# Fitting an antibody to a bacterial HicB family protein

How does an antibody grip a surface that is greasy in one place and charged right beside it? On this bacterial HicB family protein, strands expose aromatic and aliphatic side chains among polar ones, loops present lysines, and a helical stretch offers glutamates. A binder must cover the nonpolar patches without stranding polar groups that water would otherwise satisfy.

Target: MLKKYTLLYWQDGKWLVGRLRERSDVFSQGKTLSELESNIQEALSLMEDTDFENLPAGFKIKEMTVETQ

Starting antibody Fv: VH: EVQLVESGGGLVKPGGSLRLSCAASGFTISEDIMHWVRQAPGKGLEWVSSILLSNILIYYADSVKGRFTISRDNSGNSLFLQMNSLRVEDTAVYYCARIDDDDDDDDDLYGPINWGQGTLVTVSS VL: QSVLTQTPSASGTPGQRVTISCSGSRSLIGNHDIYWFQQFPGAAPQLLIYRNNKRPSGVPARFSGSKSDTSASLAISGLRSEDEAHYYCAAWLQSVLELVFGGGTKVTVL

Folding the sequences together gives this model.
Amino acid sequence: MLKKYTLLYWQDGKWLVGRLRERSDVFSQGKTLSELESNIQEALSLMEDTDFENLPAGFKIKEMTVETQ
Amino acid sequence: EVQLVESGGGLVKPGGSLRLSCAASGFTISEDIMHWVRQAPGKGLEWVSSILLSNILIYYADSVKGRFTISRDNSGNSLFLQMNSLRVEDTAVYYCARIDDDDDDDDDLYGPINWGQGTLVTVSS
Amino acid sequence: QSVLTQTPSASGTPGQRVTISCSGSRSLIGNHDIYWFQQFPGAAPQLLIYRNNKRPSGVPARFSGSKSDTSASLAISGLRSEDEAHYYCAAWLQSVLELVFGGGTKVTVL
């Protein structure tokens, strides 16, 4: 399943550094934008794999719509 | 010549704190990825923490999260590990390590790893 | 969570070829550069192989590395008594700046 994410990125020395707007815990780096995008994709996958660790068996999921500014 | 020299190890009681230092020479510490790796007596190597950017690109092993803090002083070309709430299982030789972020081959992004000689931390009553 | 598995020991006589394996998932080994380190008793680890199969300057040609999607190998051809040491593989997870180490293999020269 493909989802869209917003990459916020900037140059810091020889590194492009980025994070996802939608997942502030996902950061990575690269020497090119292509490398940064690849690393961000892997970092996101690793963080998603741990999202449900230590939850009780039978936990439930519900999407919420929240009004924001 | 790349050199990494750790210091600050010693004997400490459980619950205590130590601050490890790693002095770097032969490269600019702010440009490379730096690591702490530890080895308990008679055991294998265990990754502890890494840093590339002081405020954002910092990672910790689960076993040390909330207790250890990695940092660096770019002006002094030094890496640090602040270890709080020490436990007996933190007893190990602590190494700093550096991954070269460039090899002479432009097709590859990361080059060799350099190791320090280690500093012993003993956590015991 | 991520695990690289090495057999705990290997042995050979001088002149033999010894192969050390490092097993793991495709997401660990297939997708990442593998490093190998040599560690003598009482000493710090030293780099032996980087980026799967490259030798840094000063490492003898009798050491070679290779990998597939789920396994990496270090071969020592022409085993010498000075090769008696522990050998560790590691996967470099650059996206999260992590080194994932195998458990190590003690090589004994008989």
């Amino acid at each position: 399943m493909l989802k869209k994410y917003t990459l916020l990125y900037w140059q810091d020395g020889k590194w492009l550094v980025g994070r996802l707007r939608e997942r502030s815990d996902v950061f990575s780096q690269g020497k090119t934008l292509s490398e940064l995008e690849s690393n961000i994709q892997e970092a996101l996958s690793l963080m998603e794999d741990t999202d449900f660790e230590n939850l009780p068996a039978g936990f439930k999921i519900k999407e919420m719509t929240v009004e924001t500014q | 010549e790349v050199q990494l020299v750790e210091s600050g190890g010693g004997l400490v009681k459980p619950g205590g704190s130590l601050r490890l230092s790693c002095a770097a020479s032969g490269f600019t510490i702010s440009e490379d990825i730096m690591h702490w790796v530890r080895q308990a007596p008679g055991k294998g190597l265990e990754w502890v923490s890494s840093i590339l950017l002081s405020n954002i690109l910092i990672y910790y092993a689960d076993s040390v999260k909330g207790r250890f803090t990695i940092s660096r002083d770019n002006s002094g070309n030094s890496l640090f590990l602040q270890m709080n709430s020490l436990r007996v299982e933190d007893t190990a030789v602590y190494y700093c390590a550096r991954i070269d972020d460039d090899d002479d081959d432009d097709d590859d992004l990361y080059g060799p790893i350099n190791w320090g000689q280690g500093t012993l931390v003993t956590v015991s009553s | 969570q991520s695990v690289l598995t090495q057999t705990p020991s290997a042995s050979g006589t001088p002149g033999q070829r010894v192969t050390i394996s490092c097993s793991g998932s495709r997401s660990l080994i297939g997708n990442h550069d593998i490093y190998w380190f040599q560690q003598f008793p009482g000493a710090a680890p030293q780099l032996l192989i980087y980026r799967n199969n490259k030798r840094p300057s000063g490492v003898p040609a009798r050491f070679s590395g290779s990998k597939s999607d789920t396994s990496a190998s270090l071969a020592i051809s022409g085993l010498r008594s000075e090769d008696e040491a522990h050998y560790y593989c590691a996967a470099w997870l650059q996206s999260v700046l992590e080194l994932v180490f195998g458990g190590g293999t003690k090589v004994t020269v008989l």

Every structure and binding outcome here is predicted, not measured. Antibody residues are marked VH or VL and numbered sequentially along each chain; unmarked residues are the target's. Each trial modifies the parent, the best design so far.

Initially, CDR-H2 lies across the strands at W10, V17 and F27, CDR-H3 reaches K14, W15 and K31, and CDR-L3 spans from S28 and Q29 to the helical residues N39, E42, A43 and L46.

## Trial 1: VH I to F at position 56, L to P at 57, D to Q at 102

Problem: Two replacements lie in CDR-H2 and one in CDR-H3. Which is predicted to bind more tightly, variant or parent?

Solution: The variant, which becomes the parent. VH I56 packs on W10 and F27; phenylalanine also reaches V17 and R19, plausibly because a broad ring covers more of the strands. VH P57 keeps leucine's contacts except S28, while VH 102 still only grazes K31. The gain belongs to all three together.

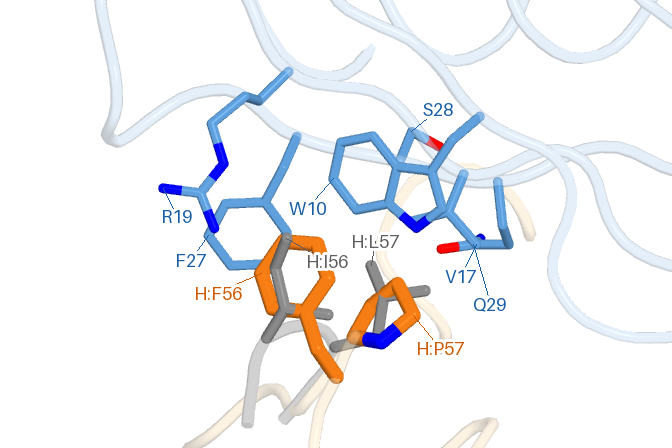
VH I to F at position 56 and L to P at 57 near W10, V17, R19 and F27, with old side chains gray, new ones orange and target residues blue. Dashes in these pictures mark polar contacts in a single prediction; the description keeps to bonds found in a majority of the models.

## Trial 2: VH L to M at position 52, F to I at 56; VL Q to K at 94

Problem: Determine whether predicted binding rises after these replacements in CDR-H2 and CDR-L3.

Solution: No, it falls sharply. In the parent, VH L52 rests on W15 and Q29, VH F56 covers the strands, and the VL Q94 backbone hydrogen-bonds to Q29. The variant has no reliable modelled placement, so we cannot tell which interaction suffers.

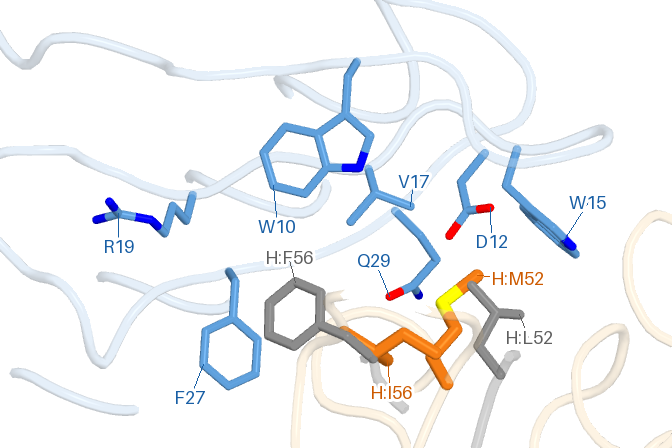
VH F to I at position 56 and L to M at 52, near W10, W15 and F27.

## Trial 3: VH Y to W at position 59, D to N at 108; VL L to Y at 97

Problem: Do these replacements in CDR-H2, CDR-H3 and CDR-L3 strengthen predicted binding?

Solution: No, it gets much weaker, and the binder's placement is uncertain. The parent's VH Y59 hydrogen-bonds to Q29 and the F27 backbone, VL L97 leans on Q29, and VH D108 brushes K31. Two bulkier side chains might crowd Q29, but that is conjecture.

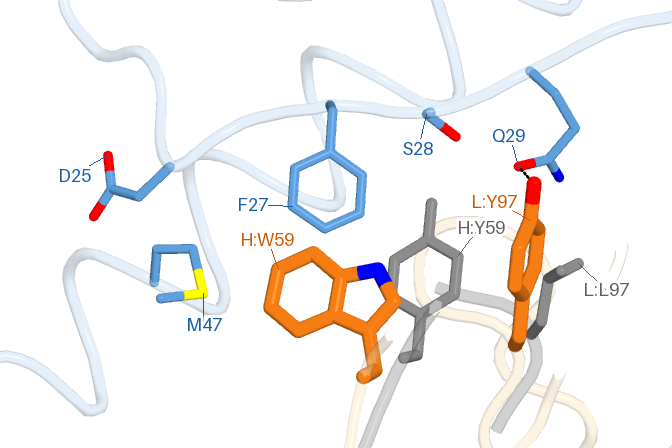
VH Y to W at position 59 and VL L to Y at 97, near F27 and Q29.

## Trial 4: VH Y to W at position 59; VL L to F at 93, S to I at 95

Problem: Compare this CDR-H2 and CDR-L3 variant with the parent: which is expected to bind better?

Solution: The parent, by far; again no trustworthy complex emerges. VL L93 only skims E42 and L46, but VL S95 hydrogen-bonds to E42 and, through backbone, to S28 and Q29. Both serine and VH Y59 give up hydroxyls here, a possible cost.

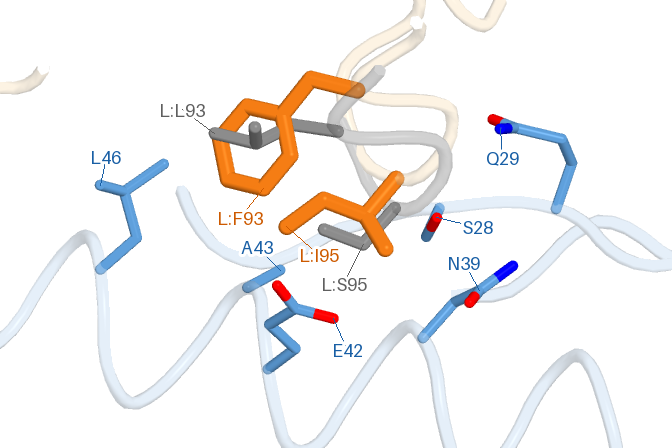
VL S to I at position 95 and L to F at 93, near N39, E42 and L46.

## Trial 5: VL S to H at position 95

Problem: Determine whether this single CDR-L3 replacement raises predicted binding.

Solution: No, it drops steeply. Histidine keeps the hydrogen bonds to S28 and E42 and adds packing on A43, but loses the backbone bond to Q29. Packing of VL H32 on E42 and VL V96 on A43 also disappears. This spot between strand and helix seems too tight for a ring.

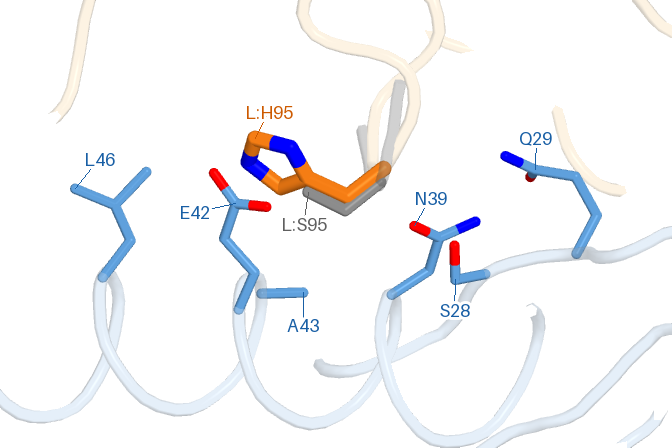
VL S to H at position 95, among Q29, N39, E42 and A43.

## Trial 6: VL P to A at position 56

Problem: Does this CDR-L2 replacement strengthen predicted binding?

Solution: Yes, it does, and the variant becomes the parent. Neither residue holds a steady contact with the target, so contacts cannot explain the gain. Removing proline frees the backbone, which might act indirectly.

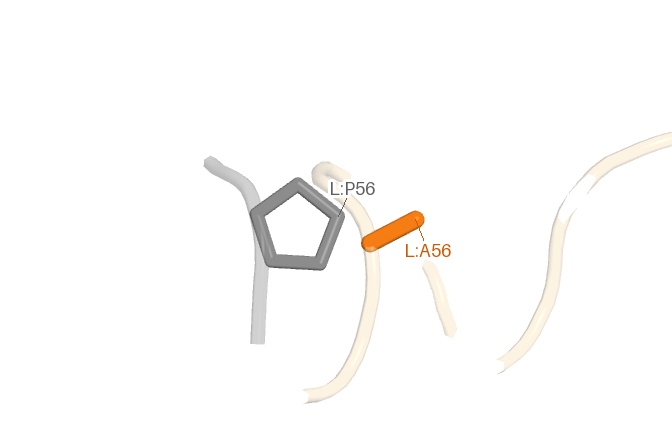
VL P to A at position 56, with no target residue near enough to draw.

## Trial 7: VH F to I at position 56, P to I at 57, Q to D at 102; VL Q to R at 94

Problem: With CDR-H2, CDR-H3 and CDR-L3 altered, which is modelled to bind more tightly, variant or parent?

Solution: The parent, by a wide margin. VH I56 retains only W10 from the ring's contacts, VH I57 trades Q29 for S28, and VH D102 drifts from K31. VL R94 adds a hydrogen bond to N39, but VH D108 now nears the like-charged E35. Lost packing and repulsion may both contribute.

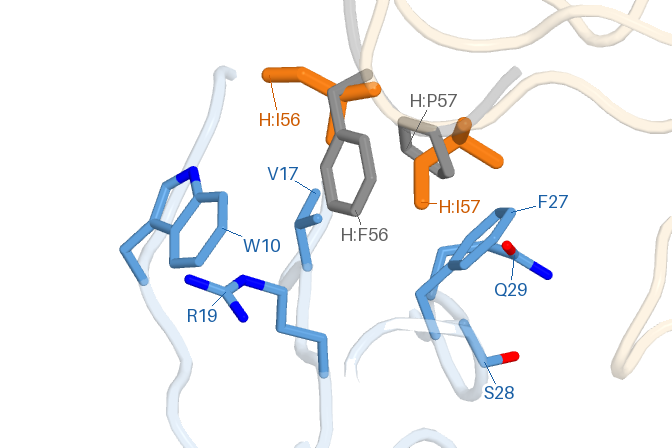
VH F to I at position 56 and P to I at 57, near W10, V17 and F27.

## Trial 8: VH I to H at position 99; VL W to Y at 92, L to R at 93, V to I at 96

Problem: Determine whether predicted binding rises after these CDR-H3 and CDR-L3 replacements.

Solution: Yes, it rises, and all four carry forward. VL R93 packs on E42 and L46, which leucine only skims. A long, positively charged side chain plausibly suits this acidic and greasy patch, although no salt bridge appears. VL I96 keeps L46 but releases A43. VH 99 and VL 92 make no steady target contact before or after. No replacement can claim sole credit.

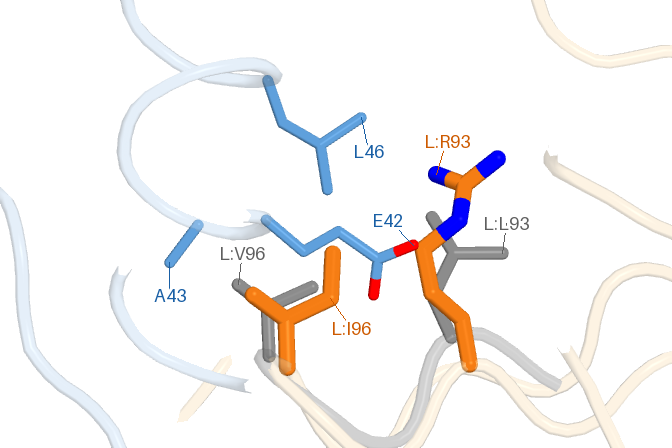
VL V to I at position 96 and L to R at 93, beside E42, A43 and L46.

## Trial 9: VH L to I at position 53, P to L at 57, L to D at 109

Problem: Do these CDR-H2 and CDR-H3 replacements strengthen predicted binding?

Solution: No, it weakens. VH 53 leaves D12 and just grazes W15, while VH 109 still only brushes K31. VH L57 gains S28 and Q29 but loses F27, and VH F56 loses R19 and F27. Perhaps proline's rigidity helps position the neighboring ring.

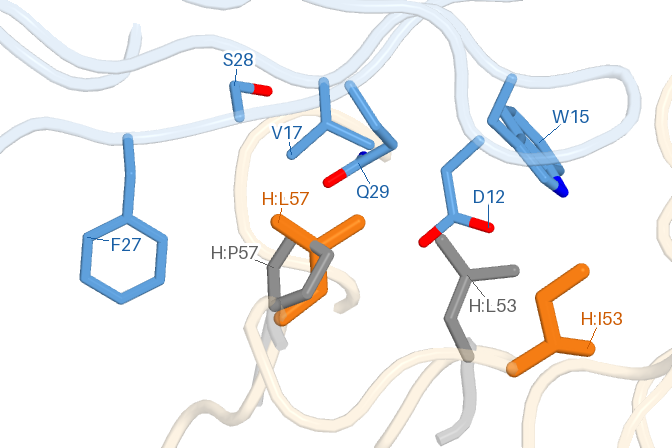
VH P to L at position 57 and L to I at 53, near D12, V17 and F27.

## Trial 10: VH F to Y at position 56, D to E at 107; VL L to G at 97

Problem: Compare this CDR-H2, CDR-H3 and CDR-L3 variant with the parent: which should bind more tightly?

Solution: The parent is strongly favored. VH Y56 keeps only F27, so an aromatic ring alone does not guarantee the fit. VL G97 has no side chain to pack on Q29, and VH Y59 also leaves Q29 for D25 and M47. VH 107 keeps its backbone bond to K31. Either the added hydroxyl or the missing leucine could drive the rearrangement.

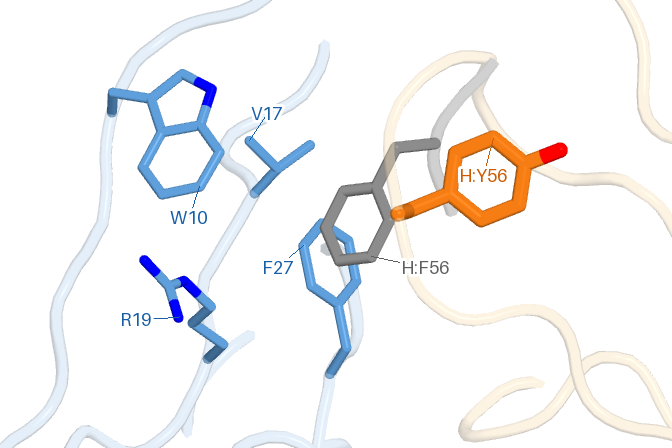
VH F to Y at position 56, near W10, V17, R19 and F27.

## Trial 11: VH L to M at position 53, Y to F at 59; VL S to G at 95

Problem: Determine whether these CDR-H2 and CDR-L3 replacements raise predicted binding.

Solution: No, it falls. VH M53 lets go of D12. VH F59 still packs on F27 but loses both of tyrosine's hydrogen bonds. VL G95 makes backbone bonds to S28 and E42, yet loses Q29 and serine's packing on N39 and E42. The missing hydroxyls are plausible causes.

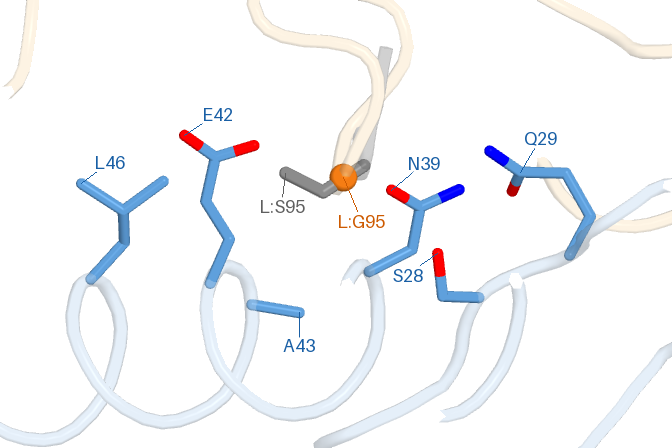
VL S to G at position 95, near S28, Q29, N39 and E42.

## Trial 12: VH L to F at position 52, F to I at 56; VL R to L at 93, E to L at 98

Problem: Do these CDR-H2 and CDR-L3 replacements strengthen predicted binding?

Solution: No, it gets far weaker. VH F52 adds V17 to its W15 and Q29 contacts, but VH I56 holds only F27 and VH Y59 leaves Q29. VL L93 keeps L46 and loses E42; VL 98 stays out of contact. A ring at VH 52 apparently cannot offset these losses.

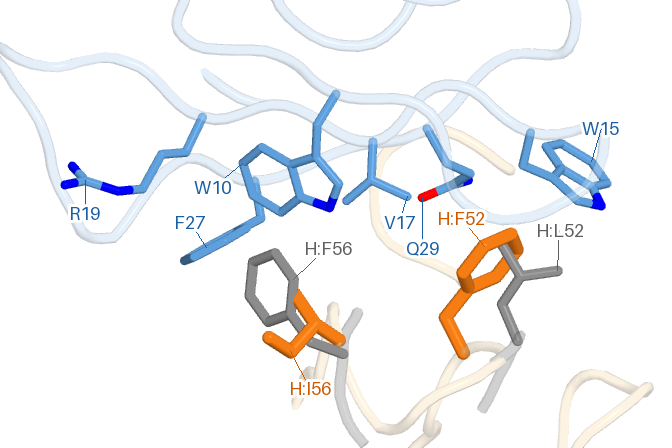
VH F to I at position 56 and L to F at 52, near W15, V17 and F27.

## Trial 13: VH L to V at position 109

Problem: Compare this CDR-H3 variant with the parent: which is predicted to bind more tightly?

Solution: Neither; they look equivalent, and the parent stays. Leucine brushes K31, whereas valine hydrogen-bonds to it through backbone. An extra bond need not help, perhaps because it merely replaces one with water.

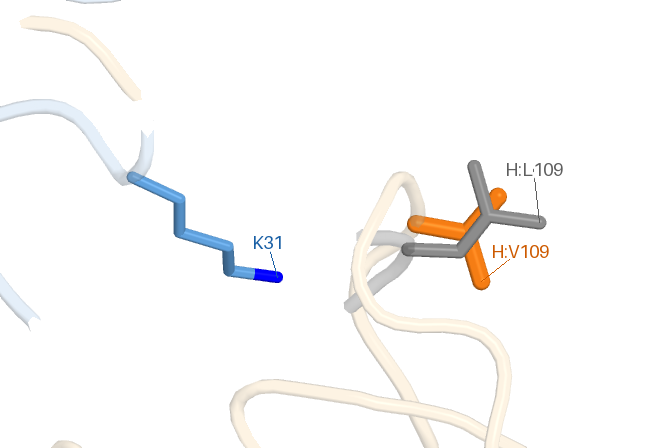
VH L to V at position 109, beside K31.

## Trial 14: VH L to A at position 53, Y to F at 59, D to Y at 101

Problem: Determine whether predicted binding rises after these CDR-H2 and CDR-H3 replacements.

Solution: No, it declines. VH Y101 packs on K14, W15 and K31, but forfeits aspartate's salt bridge to K14 and backbone bond to K31. VH A53 loses D12, and VH F59 again lacks tyrosine's hydrogen bonds. Added packing seems a poor exchange for these interactions.

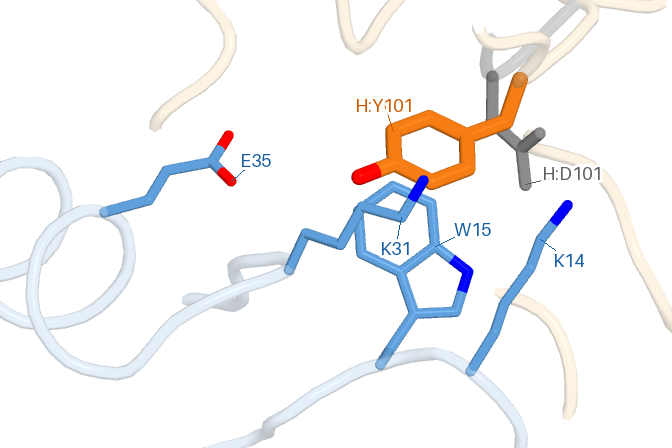
VH D to Y at position 101, near K14, W15 and K31.

## Trial 15: VH L to E at position 53, I to W at 58, Y to E at 110; VL Q to T at 94

Problem: Do these CDR-H2, CDR-H3 and CDR-L3 replacements strengthen predicted binding?

Solution: No, it weakens greatly. VH E53 swaps D12 for a salt bridge to K14 and a hydrogen bond to W15. However, VH E110 abandons tyrosine's packing on W15 and K31 and its hydrogen bond to E35, which a carboxylate would tend to repel. That is a likely cost, since VH 58 still just grazes F27 and VL T94 preserves the bonds to Q29 and N39.

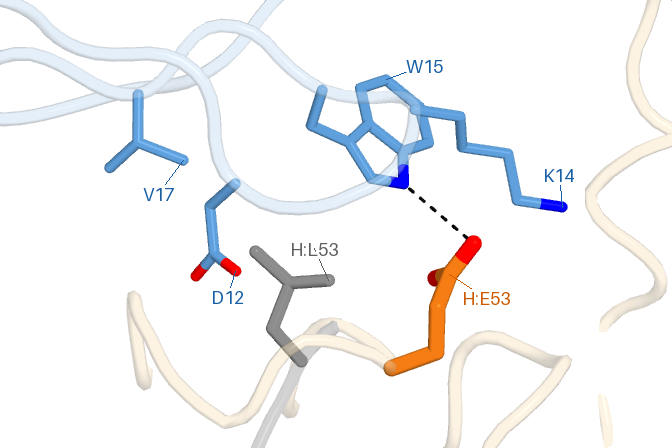
VH L to E at position 53, near D12, K14 and W15.

## Trial 16: VH Y to E at position 59

Problem: After this single CDR-H2 replacement, which is expected to bind more tightly, variant or parent?

Solution: The parent. Glutamate still packs on F27 but loses the hydrogen bond to its backbone and all contact with Q29; VL S95 also loses its bond to Q29. With tryptophan and phenylalanine appearing only in poorer variants, this position seems to need tyrosine's particular combination of ring and hydroxyl.

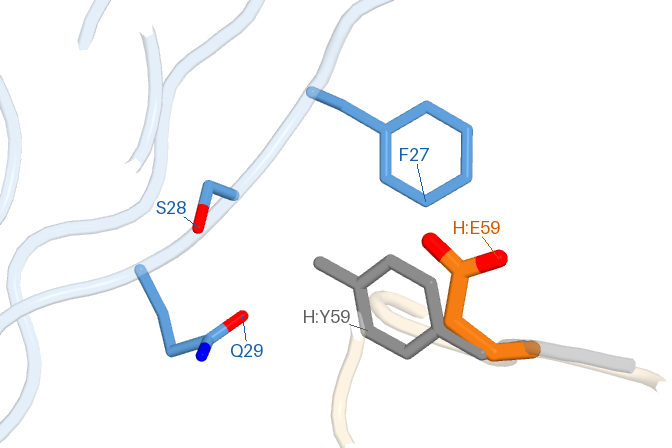
VH Y to E at position 59, near F27, S28 and Q29.

## What this target wants

The best design comes from trial 8, includes the replacements of trials 1 and 6, and is predicted to bind far better than the start, with a confidently modelled interface.

Final design: VH: EVQLVESGGGLVKPGGSLRLSCAASGFTISEDIMHWVRQAPGKGLEWVSSILLSNFPIYYADSVKGRFTISRDNSGNSLFLQMNSLRVEDTAVYYCARHDDQDDDDDDLYGPINWGQGTLVTVSS VL: QSVLTQTPSASGTPGQRVTISCSGSRSLIGNHDIYWFQQFPGAAPQLLIYRNNKRASGVPARFSGSKSDTSASLAISGLRSEDEAHYYCAAYRQSILELVFGGGTKVTVL

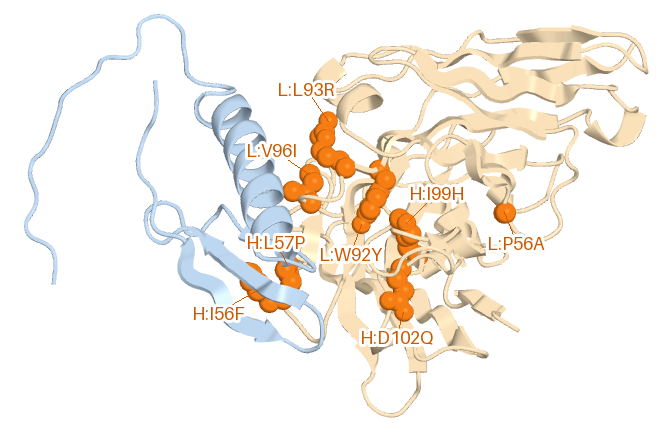
The final complex, target pale blue and binder pale orange, with side chains that differ from the start as orange spheres.

On the strands, the predictions favor phenylalanine at VH 56 across W10, V17, R19 and F27, supported by VH P57 and leucines at VH 52 and 53. VH 59 does best as tyrosine, bonding to Q29 and the F27 backbone. Near the lysines, they favor acidic VH D101 against K14 and aromatic VH Y110 against W15 and K31. Toward the helix, they favor small, polar VL S95, with long, basic VL R93 over E42 and L46 and aliphatic VL I96 on L46.

The clearest things to avoid, each tested alone, are histidine's bulk at VL 95 and glutamate at VH 59. Grouped replacements also argue against isoleucine or tyrosine at VH 56 and against acid near E35. New contacts are seldom predicted to pay when they come at the expense of the packing on F27 or the hydrogen bonds around Q29.